User: The target is an esterase from Weeksellaceae.

Target sequence: MNTNNRQIVYIHGLNSSANSTKFKTILKKYPSAICIEWKTEENIATILFEAYEHLKGLVNDLTIIGSSTGGNFGWQLQQKLKENGKSSELILLNPLVDVSMKVENNFPENLSQYLVDMNRFENTTVFLSVHDEVLDFEKLKTFFEIQQNIFPQQIEIIEIDDNHRIRNFESLLTLI

Starting binder: MVSEVWEEALALLERLRAELGGNDSIVRSLRRALVQIGPGSDPEVLAKVERAIERAREEYRRER

A model of the two together, with the target as the first chain:
Amino acid sequence: MNTNNRQIVYIHGLNSSANSTKFKTILKKYPSAICIEWKTEENIATILFEAYEHLKGLVNDLTIIGSSTGGNFGWQLQQKLKENGKSSELILLNPLVDVSMKVENNFPENLSQYLVDMNRFENTTVFLSVHDEVLDFEKLKTFFEIQQNIFPQQIEIIEIDDNHRIRNFESLLTLI
Amino acid sequence: MVSEVWEEALALLERLRAELGGNDSIVRSLRRALVQIGPGSDPEVLAKVERAIERAREEYRRER
Repeated sequence: MNTNNRQIVYIHGLNSSANSTKFKTILKKYPSAICIEWKTEENIATILFEAYEHLKGLVNDLTIIGSSTGGNFGWQLQQKLKENGKSSELILLNPLVDVSMKVENNFPENLSQYLVDMNRFENTTVFLSVHDEVLDFEKLKTFFEIQQNIFPQQIEIIEIDDNHRIRNFESLLTLI
Repeated sequence: MVSEVWEEALALLERLRAELGGNDSIVRSLRRALVQIGPGSDPEVLAKVERAIERAREEYRRER
């Protein structure tokens, strides 16, 4: 039963928005979910700080779901909340884990300044699509396995038979 | 469109996550198993889901 005080926060990937299929799916199950919308031309550090300011005072059980580039920002948000004593669950979907993993020759130049090299994970579940056509599955798997060896109780890595967008997201959400 | 056993597994996962946290070893183990098995009505699939449920419940009782 999902009647407890769970607040879902979704952060979309590059070239996406609150109109994404994933967020619409989340809203069907969690009507109170919020989406942190961002655009490459905006000050993303300010957007994340404002999200942090809103969330730090909530008594809700906080779950952050970050997809691709939004995974990087989701990790940053979790870190900022942790620094203020607010715990949260982090769910990463095929995440962009560091600046070097820019995936396309058209990657917006200004976006790189807001990306960080993720490390020090806590309360994190990572879903990696075996057939990811955008981010290198084997590189992501290796990265997270190394991190899991350092933080074995904080990271769960789950491989799924899907592509970057996760075509079966509605089914996957039932397990989040 | 999914089996009653699958629905039971999803309910168990939700209860365990809410009580123990998403990082708990029992929650992680059950979630991983269900992702790997998937929903289905084949006798073999149903048996796997039943075993995953039983294992999670046994582990929960042992740690309580």

Advisor: All structures and effects described here are computational predictions, with no experimental confirmation.

User: What happens with p.Arg31Ser and p.Val35Ile in the binder?

Advisor: The pair is predicted to be severely damaging. In the parent, Arg31 on helix 2 forms a salt bridge with target Glu89 and hydrogen bonds to Thr125 and the Leu175 backbone, while binder Val35 rests against target Ile158 and Leu175. Serine is uncharged and probably too short to replace arginine's links, though the variant cannot be placed reliably.

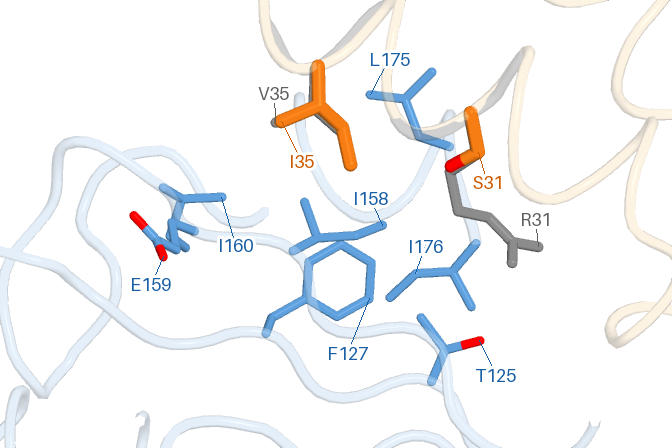
Binder p.Arg31Ser and p.Val35Ile, overlaid on the parent's pose near target Thr125, Ile158 and Leu175, with old side chains gray, new ones orange and target residues blue. Throughout, dashed lines are the polar contacts of just the one model drawn; the text follows the consensus of the predictions, so the two can differ.

User: What about p.Arg15Ala with p.Asn23Ala?

Advisor: This ranks worse. Binder Arg15, on helix 1, has no lasting contact with the target, while Asn23, in the following loop, lies against target Asn123. The variant's position is uncertain, and the old contacts don't reveal which substitution is responsible.

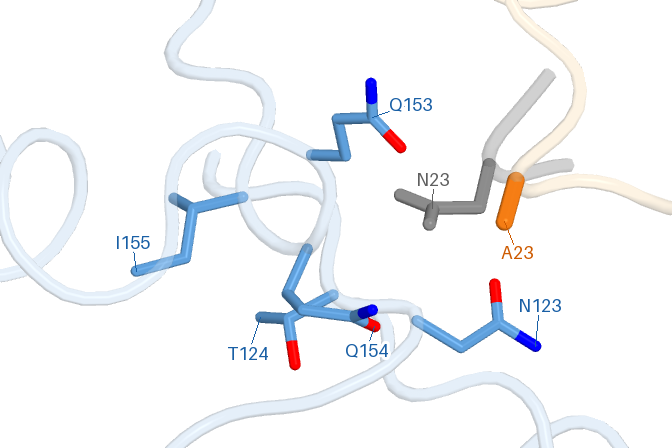
Binder p.Asn23Ala near target Asn123 and Gln154.

User: And p.Asn23His with p.Glu44Phe?

Advisor: That is a much poorer predicted binder, with no dependable docking. Binder Glu44 on helix 3 makes no stable target contact. Histidine might fit badly beside target Asn123, or replacing a charge with phenylalanine might disturb the binder itself.

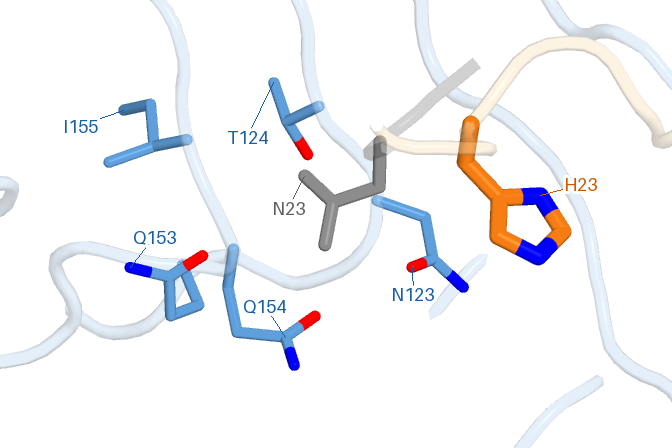
Binder p.Asn23His near target Asn123 and Thr124.

User: How do p.Glu14Ile and p.Asn23Ser fare?

Advisor: They underperform in silico. Binder Glu14 on helix 1 has no consistent target partner, so the only established contact at stake is between binder Asn23 and target Asn123. With no trustworthy model of the variant, the cause remains open.

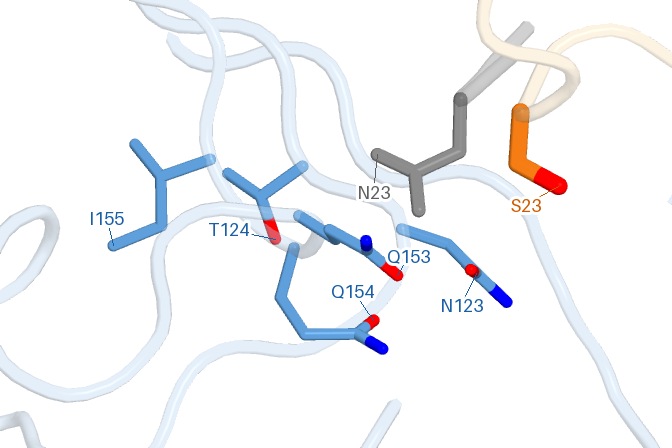
Binder p.Asn23Ser near target Asn123 and Gln154.

User: What do p.Leu10Tyr and p.Arg31Asn do?

Advisor: The modelled interaction gets far weaker, and no clear arrangement emerges. Binder Leu10 on helix 1 sits against target Thr174 and Leu175, where tyrosine may be too bulky. Asparagine can donate hydrogen bonds, but lacks the length and charge with which binder Arg31 engages target Glu89.

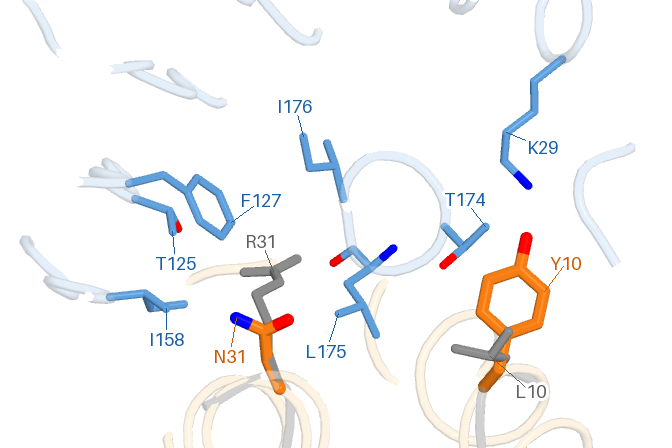
Binder p.Leu10Tyr and p.Arg31Asn, overlaid on the parent's pose near target Thr125, Thr174 and Leu175.

User: What about p.Arg28Asn and p.Arg32His?

Advisor: The combination is predicted to be damaging. Both arginines project from helix 2 toward a target strand. Binder Arg28 hydrogen bonds to the target's Ile155 backbone, and binder Arg32 to its Ile157 backbone while pairing with its Glu156. Shorter, largely neutral replacements probably lose these links, although the new docking is unresolved.

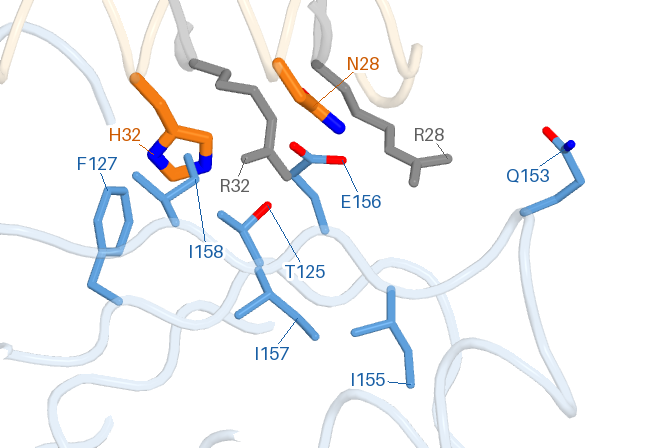
Binder p.Arg28Asn and p.Arg32His, overlaid on the parent's pose near target Ile155, Glu156 and Ile157.

User: And p.Gly22Leu with p.Arg28Trp?

Advisor: This ranks far worse and gives no convincing complex. Binder Gly22, in the loop, only grazes target Glu89 and Asn123, and binder Arg28 lies along target Ile155 and Glu156. Leucine could strain the loop or tryptophan could crowd the strand, but the effects cannot be separated.

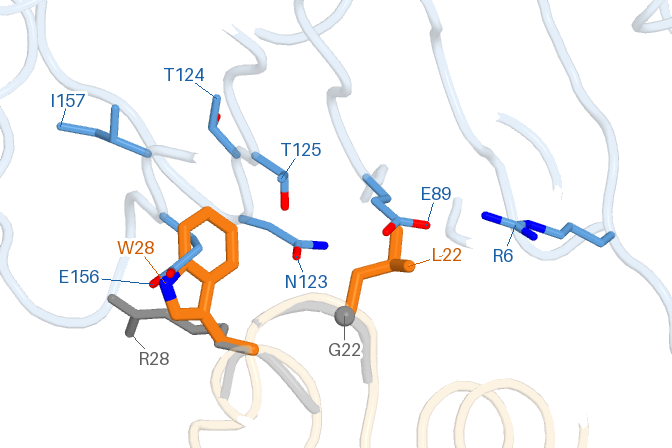
Binder p.Gly22Leu and p.Arg28Trp, overlaid on the parent's pose near target Glu89, Asn123 and Glu156.

User: How about p.Arg28Ser with p.Val35Phe?

Advisor: It underperforms badly in silico. Serine offers little of the surface that binder Arg28 lays against target Ile155 and Glu156. Phenylalanine may overfill the space binder Val35 occupies beside target Ile158 and Leu175. Both are inferences, since the variant has no reliable placement.

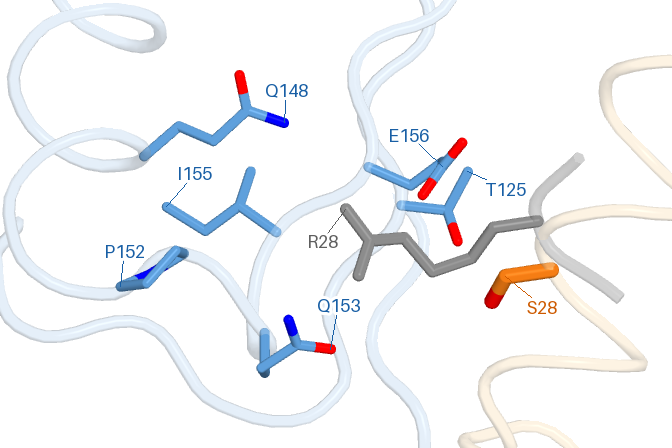
Binder p.Arg28Ser near target Ile155 and Glu156.

User: What comes of p.Leu10Val, p.Gly22Pro and p.Arg28Phe?

Advisor: The result is a better predicted binder and becomes the parent. Binder Val10 only brushes target Thr174 and Leu175, but Pro22 now sits firmly against target Glu89. Binder Phe28 gives up arginine's backbone hydrogen bond and leans on target Glu156.

Elsewhere, binder Trp6 meets target Leu175, binder Glu14 forms a salt bridge with target Lys29, and binder Arg17 hydrogen bonds to target Thr63. Proline may stiffen the loop and phenylalanine supplies a flat contact surface, but the credit belongs to the substitutions as a group.

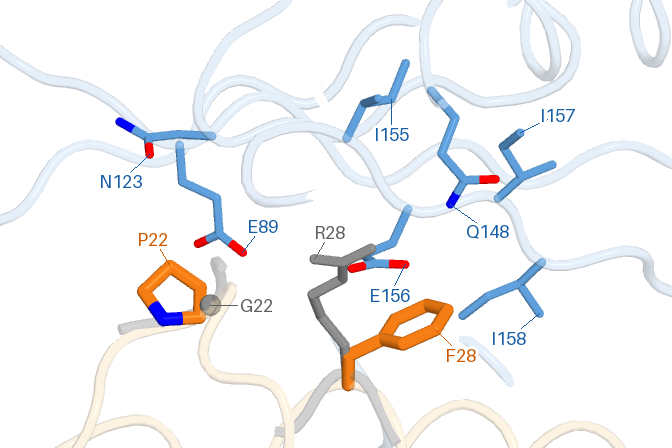
Binder p.Gly22Pro and p.Arg28Phe near target Glu89, Asn123 and Glu156.

User: What about p.Arg32Lys and p.Ser41Asn?

Advisor: The modelled interaction gets stronger, and both are carried forward. In the parent of this step, binder Arg32 just rests on target Ile158. Lysine keeps that contact and forms a salt bridge with target Glu156. Binder position 41, in a loop, has no persistent target contact before or after, so the bridge is the likelier explanation, though it is not isolated.

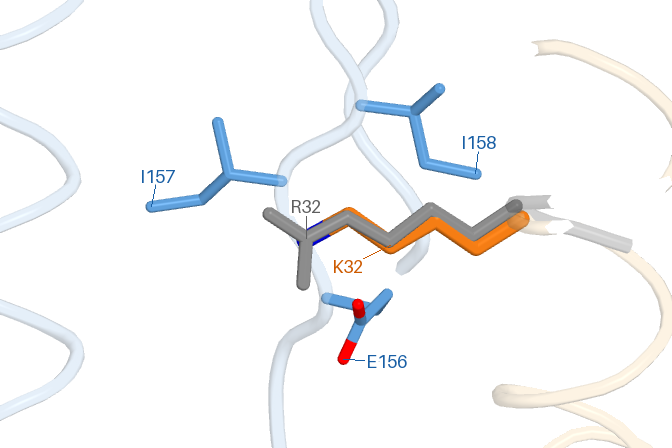
Binder p.Arg32Lys near target Glu156 and Ile158.

User: And p.Asn23Ala alone?

Advisor: It outperforms the parent by a wide margin in silico and takes its place. Binder Ala23 keeps the contact with target Asn123 and adds Gln154. Binder Pro22 also reaches target Asn123, while binder Lys32 settles against target Glu156 and hydrogen bonds to the Ile157 backbone.

A small methyl group plausibly lets this loop seat more snugly. The same substitution ranks worse alongside p.Arg15Ala in the starting binder, so its benefit may depend on the intervening changes or on keeping binder Arg15.

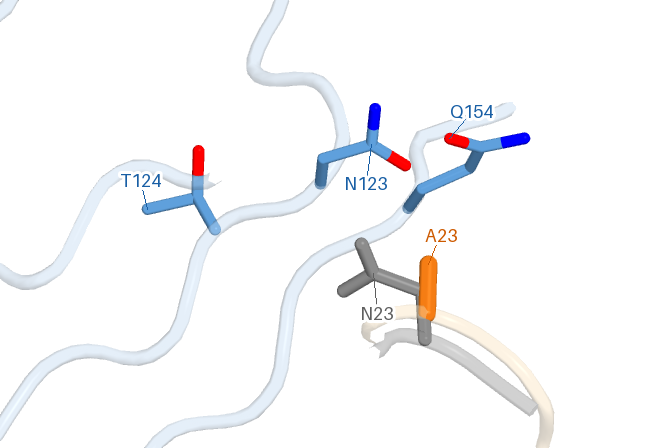
Binder p.Asn23Ala near target Asn123, Thr124 and Gln154.

User: What do p.Leu13Lys, p.Glu14Leu and p.Leu34Gln do?

Advisor: They are predicted to be highly damaging, leaving the docking uncertain. Binder Leu13 and Leu34, from helices 1 and 2, both press against target Leu175, whereas binder Glu14 now only skims target Thr3 and Lys29. Putting charged and polar groups around that leucine probably spoils a hydrophobic patch, and may also loosen the binder's fold.

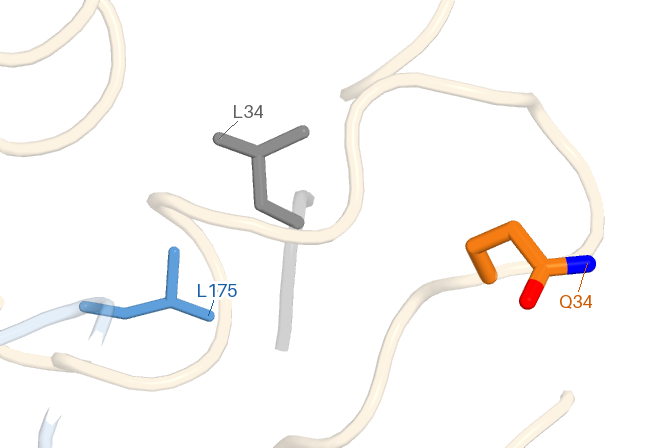
Binder p.Leu34Gln, overlaid on the parent's pose near target Leu175.

User: How does p.Ala18Gln fare?

Advisor: It is predicted to be tolerated, ranking about level with the parent, which is retained. Binder Ala18 on helix 1 lightly touches target Met1, and glutamine is similarly peripheral beside target Asn2 and Thr3. Binder Ala23 loses target Gln154, and binder Arg31 comes near the like-charged target Arg6, with little net effect.

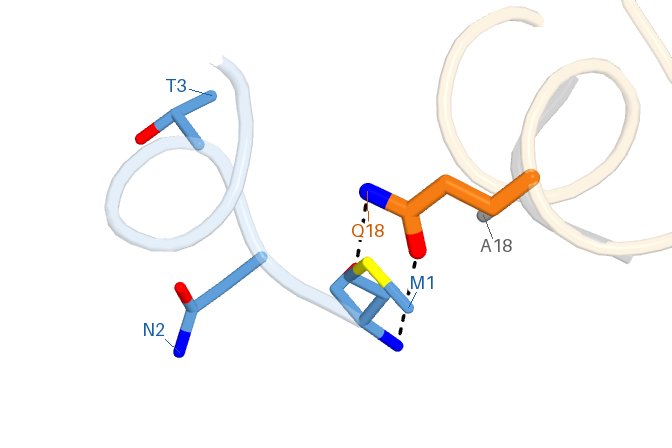
Binder p.Ala18Gln near target Met1, Asn2 and Thr3.

User: And p.Leu13Thr with p.Arg31Phe?

Advisor: That ranks much worse, with no credible placement. Threonine offers less hydrophobic surface to target Leu175 than binder Leu13 does. Phenylalanine might still touch target Ile158, but its ring cannot make binder Arg31's salt bridge or hydrogen bonds.

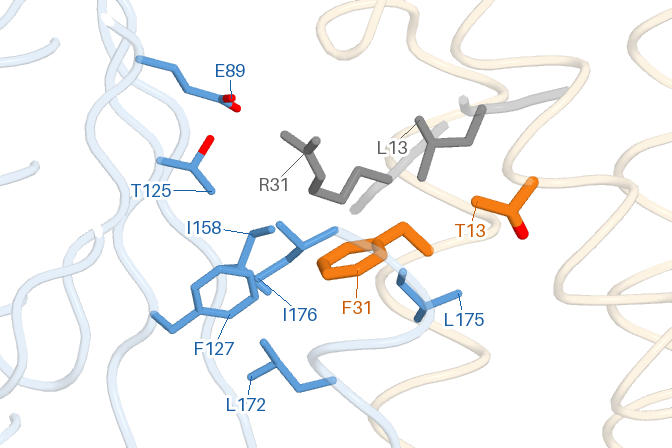
Binder p.Leu13Thr and p.Arg31Phe near target Glu89, Thr125 and Leu175.

User: What about p.Arg31Glu alone?

Advisor: The modelled interaction gets much weaker, and a defined complex is lost. Glutamate would put a negative charge near target Glu89, and cannot donate the hydrogen bonds that binder Arg31 gives to target Thr125 and the Leu175 backbone. This step isolates position 31 and suggests that losing its arginine also contributes to the earlier declines involving it.

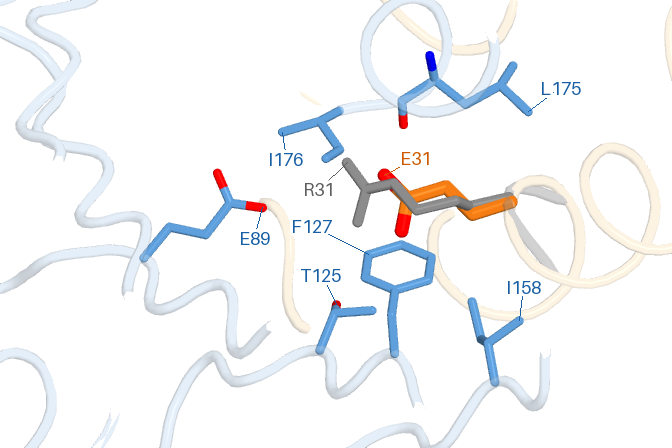
Binder p.Arg31Glu, overlaid on the parent's pose near target Glu89, Thr125 and Leu175.

User: What happens with p.Leu13Met, p.Glu14His and p.Pro22Arg?

Advisor: This is a far poorer predicted binder. Binder Met13 still contacts target Leu175, and His14 gains a hydrogen bond to the target's Thr174 backbone. Binder Arg22 lies against target Glu89 but lacks proline's contact with Asn123, and binder Arg31 gains a salt bridge with target Glu156.

However, binder Arg17 on helix 1 loses its salt bridge with target Asp61, its hydrogen bond to Thr63 and its contact with Arg6. The new links apparently do not compensate.

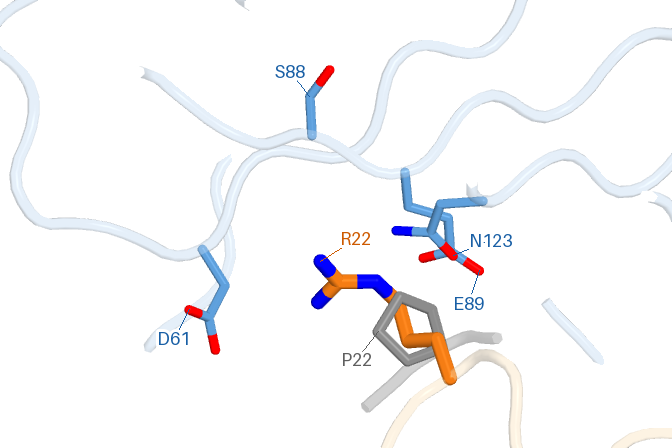
Binder p.Pro22Arg near target Asp61, Glu89 and Asn123.

User: And p.Arg31Pro with p.Val35Gln?

Advisor: They underperform heavily in silico, and the binder's placement becomes unclear. Proline removes binder Arg31's polar links and is likely to distort helix 2. Glutamine brings a polar amide to where binder Val35 nestles among target Ile158, Leu172 and Leu175.

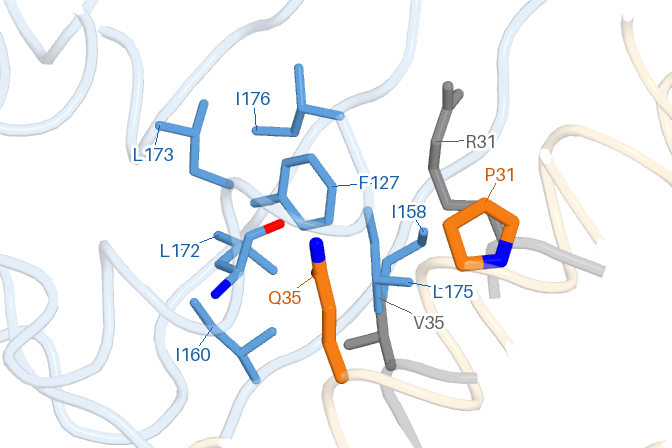
Binder p.Arg31Pro and p.Val35Gln, overlaid on the parent's pose near target Ile158, Leu172 and Leu175.

User: How about p.Arg17Asp, p.Pro22Asn and p.Val35Thr?

Advisor: The set is predicted to be very damaging and yields no dependable model. Binder Arg17 forms salt bridges with target Asp61 and Glu89, both of which aspartate would be expected to repel. Asparagine gives up proline's rigidity in the loop, and threonine, though shaped like valine, brings a hydroxyl to the hydrophobic patch. Any of these could contribute.

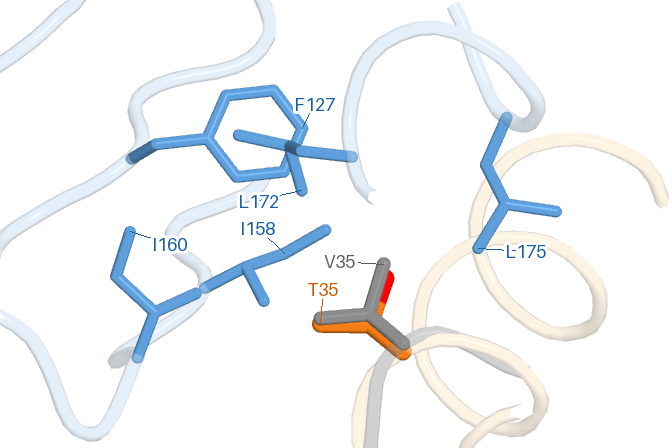
Binder p.Val35Thr, overlaid on the parent's pose near target Ile158, Leu172 and Leu175.

User: What do p.Glu14Arg, p.Arg17Gln and p.Phe28Arg do?

Advisor: They rank far worse, so the parent stays. Binder Arg14 sits near the like-charged target Lys29. Binder Gln17 trades arginine's salt bridges and its bond to target Thr63 for a hydrogen bond to the target's Ile176 backbone.

Binder Phe28 lies across target Thr124, Gln154, Ile155 and Glu156. Arginine keeps the Ile155 and Glu156 contacts and hydrogen bonds to the backbone of target Thr124, Gln153 and Gln154. Yet binder Pro22 loses target Asn123, binder Ala23 loses target Gln154, and binder Arg31 loses target Thr125, suggesting that the new bonds come at the expense of the overall fit.

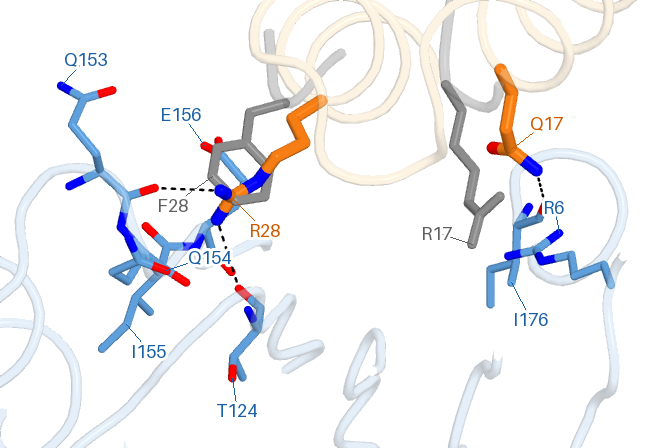
Binder p.Arg17Gln and p.Phe28Arg near target Arg6, Gln154, Glu156 and Ile176.

User: Which design ranks best overall?

Advisor: The one carrying p.Leu10Val, p.Gly22Pro, p.Asn23Ala, p.Arg28Phe, p.Arg32Lys and p.Ser41Asn. It is a far better predicted binder than the start, with a confidently modelled interface.

Final binder: MVSEVWEEAVALLERLRAELGPADSIVFSLRKALVQIGPGNDPEVLAKVERAIERAREEYRRER

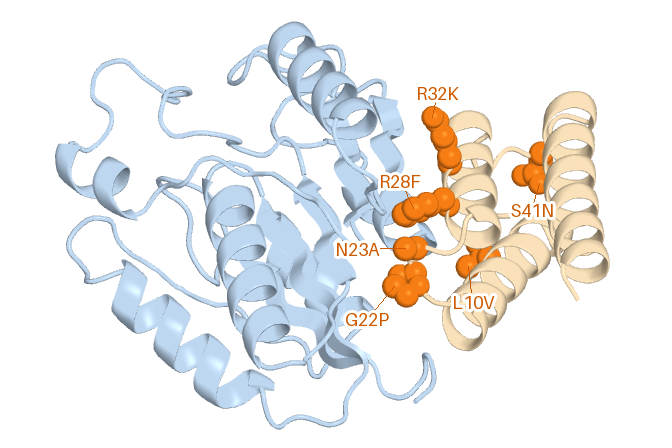
The whole final complex, with the target pale blue, the binder pale orange and side chains that differ from the start as orange spheres.

User: What does this target want from a binder?

Advisor: The predictions favor long, positive side chains facing its acidic residues. Binder Arg31 links target Glu89, Thr125 and the Leu175 backbone, binder Arg17 engages target Asp61, Glu89 and Thr63, and binder Lys32 pairs with target Glu156.

They also favor hydrophobic cover for target Leu175 from binder Trp6, Leu13, Leu34 and Val35, with the valine also meeting target Ile158 and Leu172. A compact loop of binder Pro22 and Ala23 suits target Asn123 and its surroundings, and binder Phe28 suits the surface around target Gln154 to Glu156.

The predictions argue against replacing binder Arg31 or Arg17, especially with acids, and against polar groups in the hydrophobic patch. Extra hydrogen bonds seem a poor trade when established contacts are displaced. The evidence is most direct for binder Arg31 and Ala23, since the other preferences rest on modelled contacts and combined substitutions.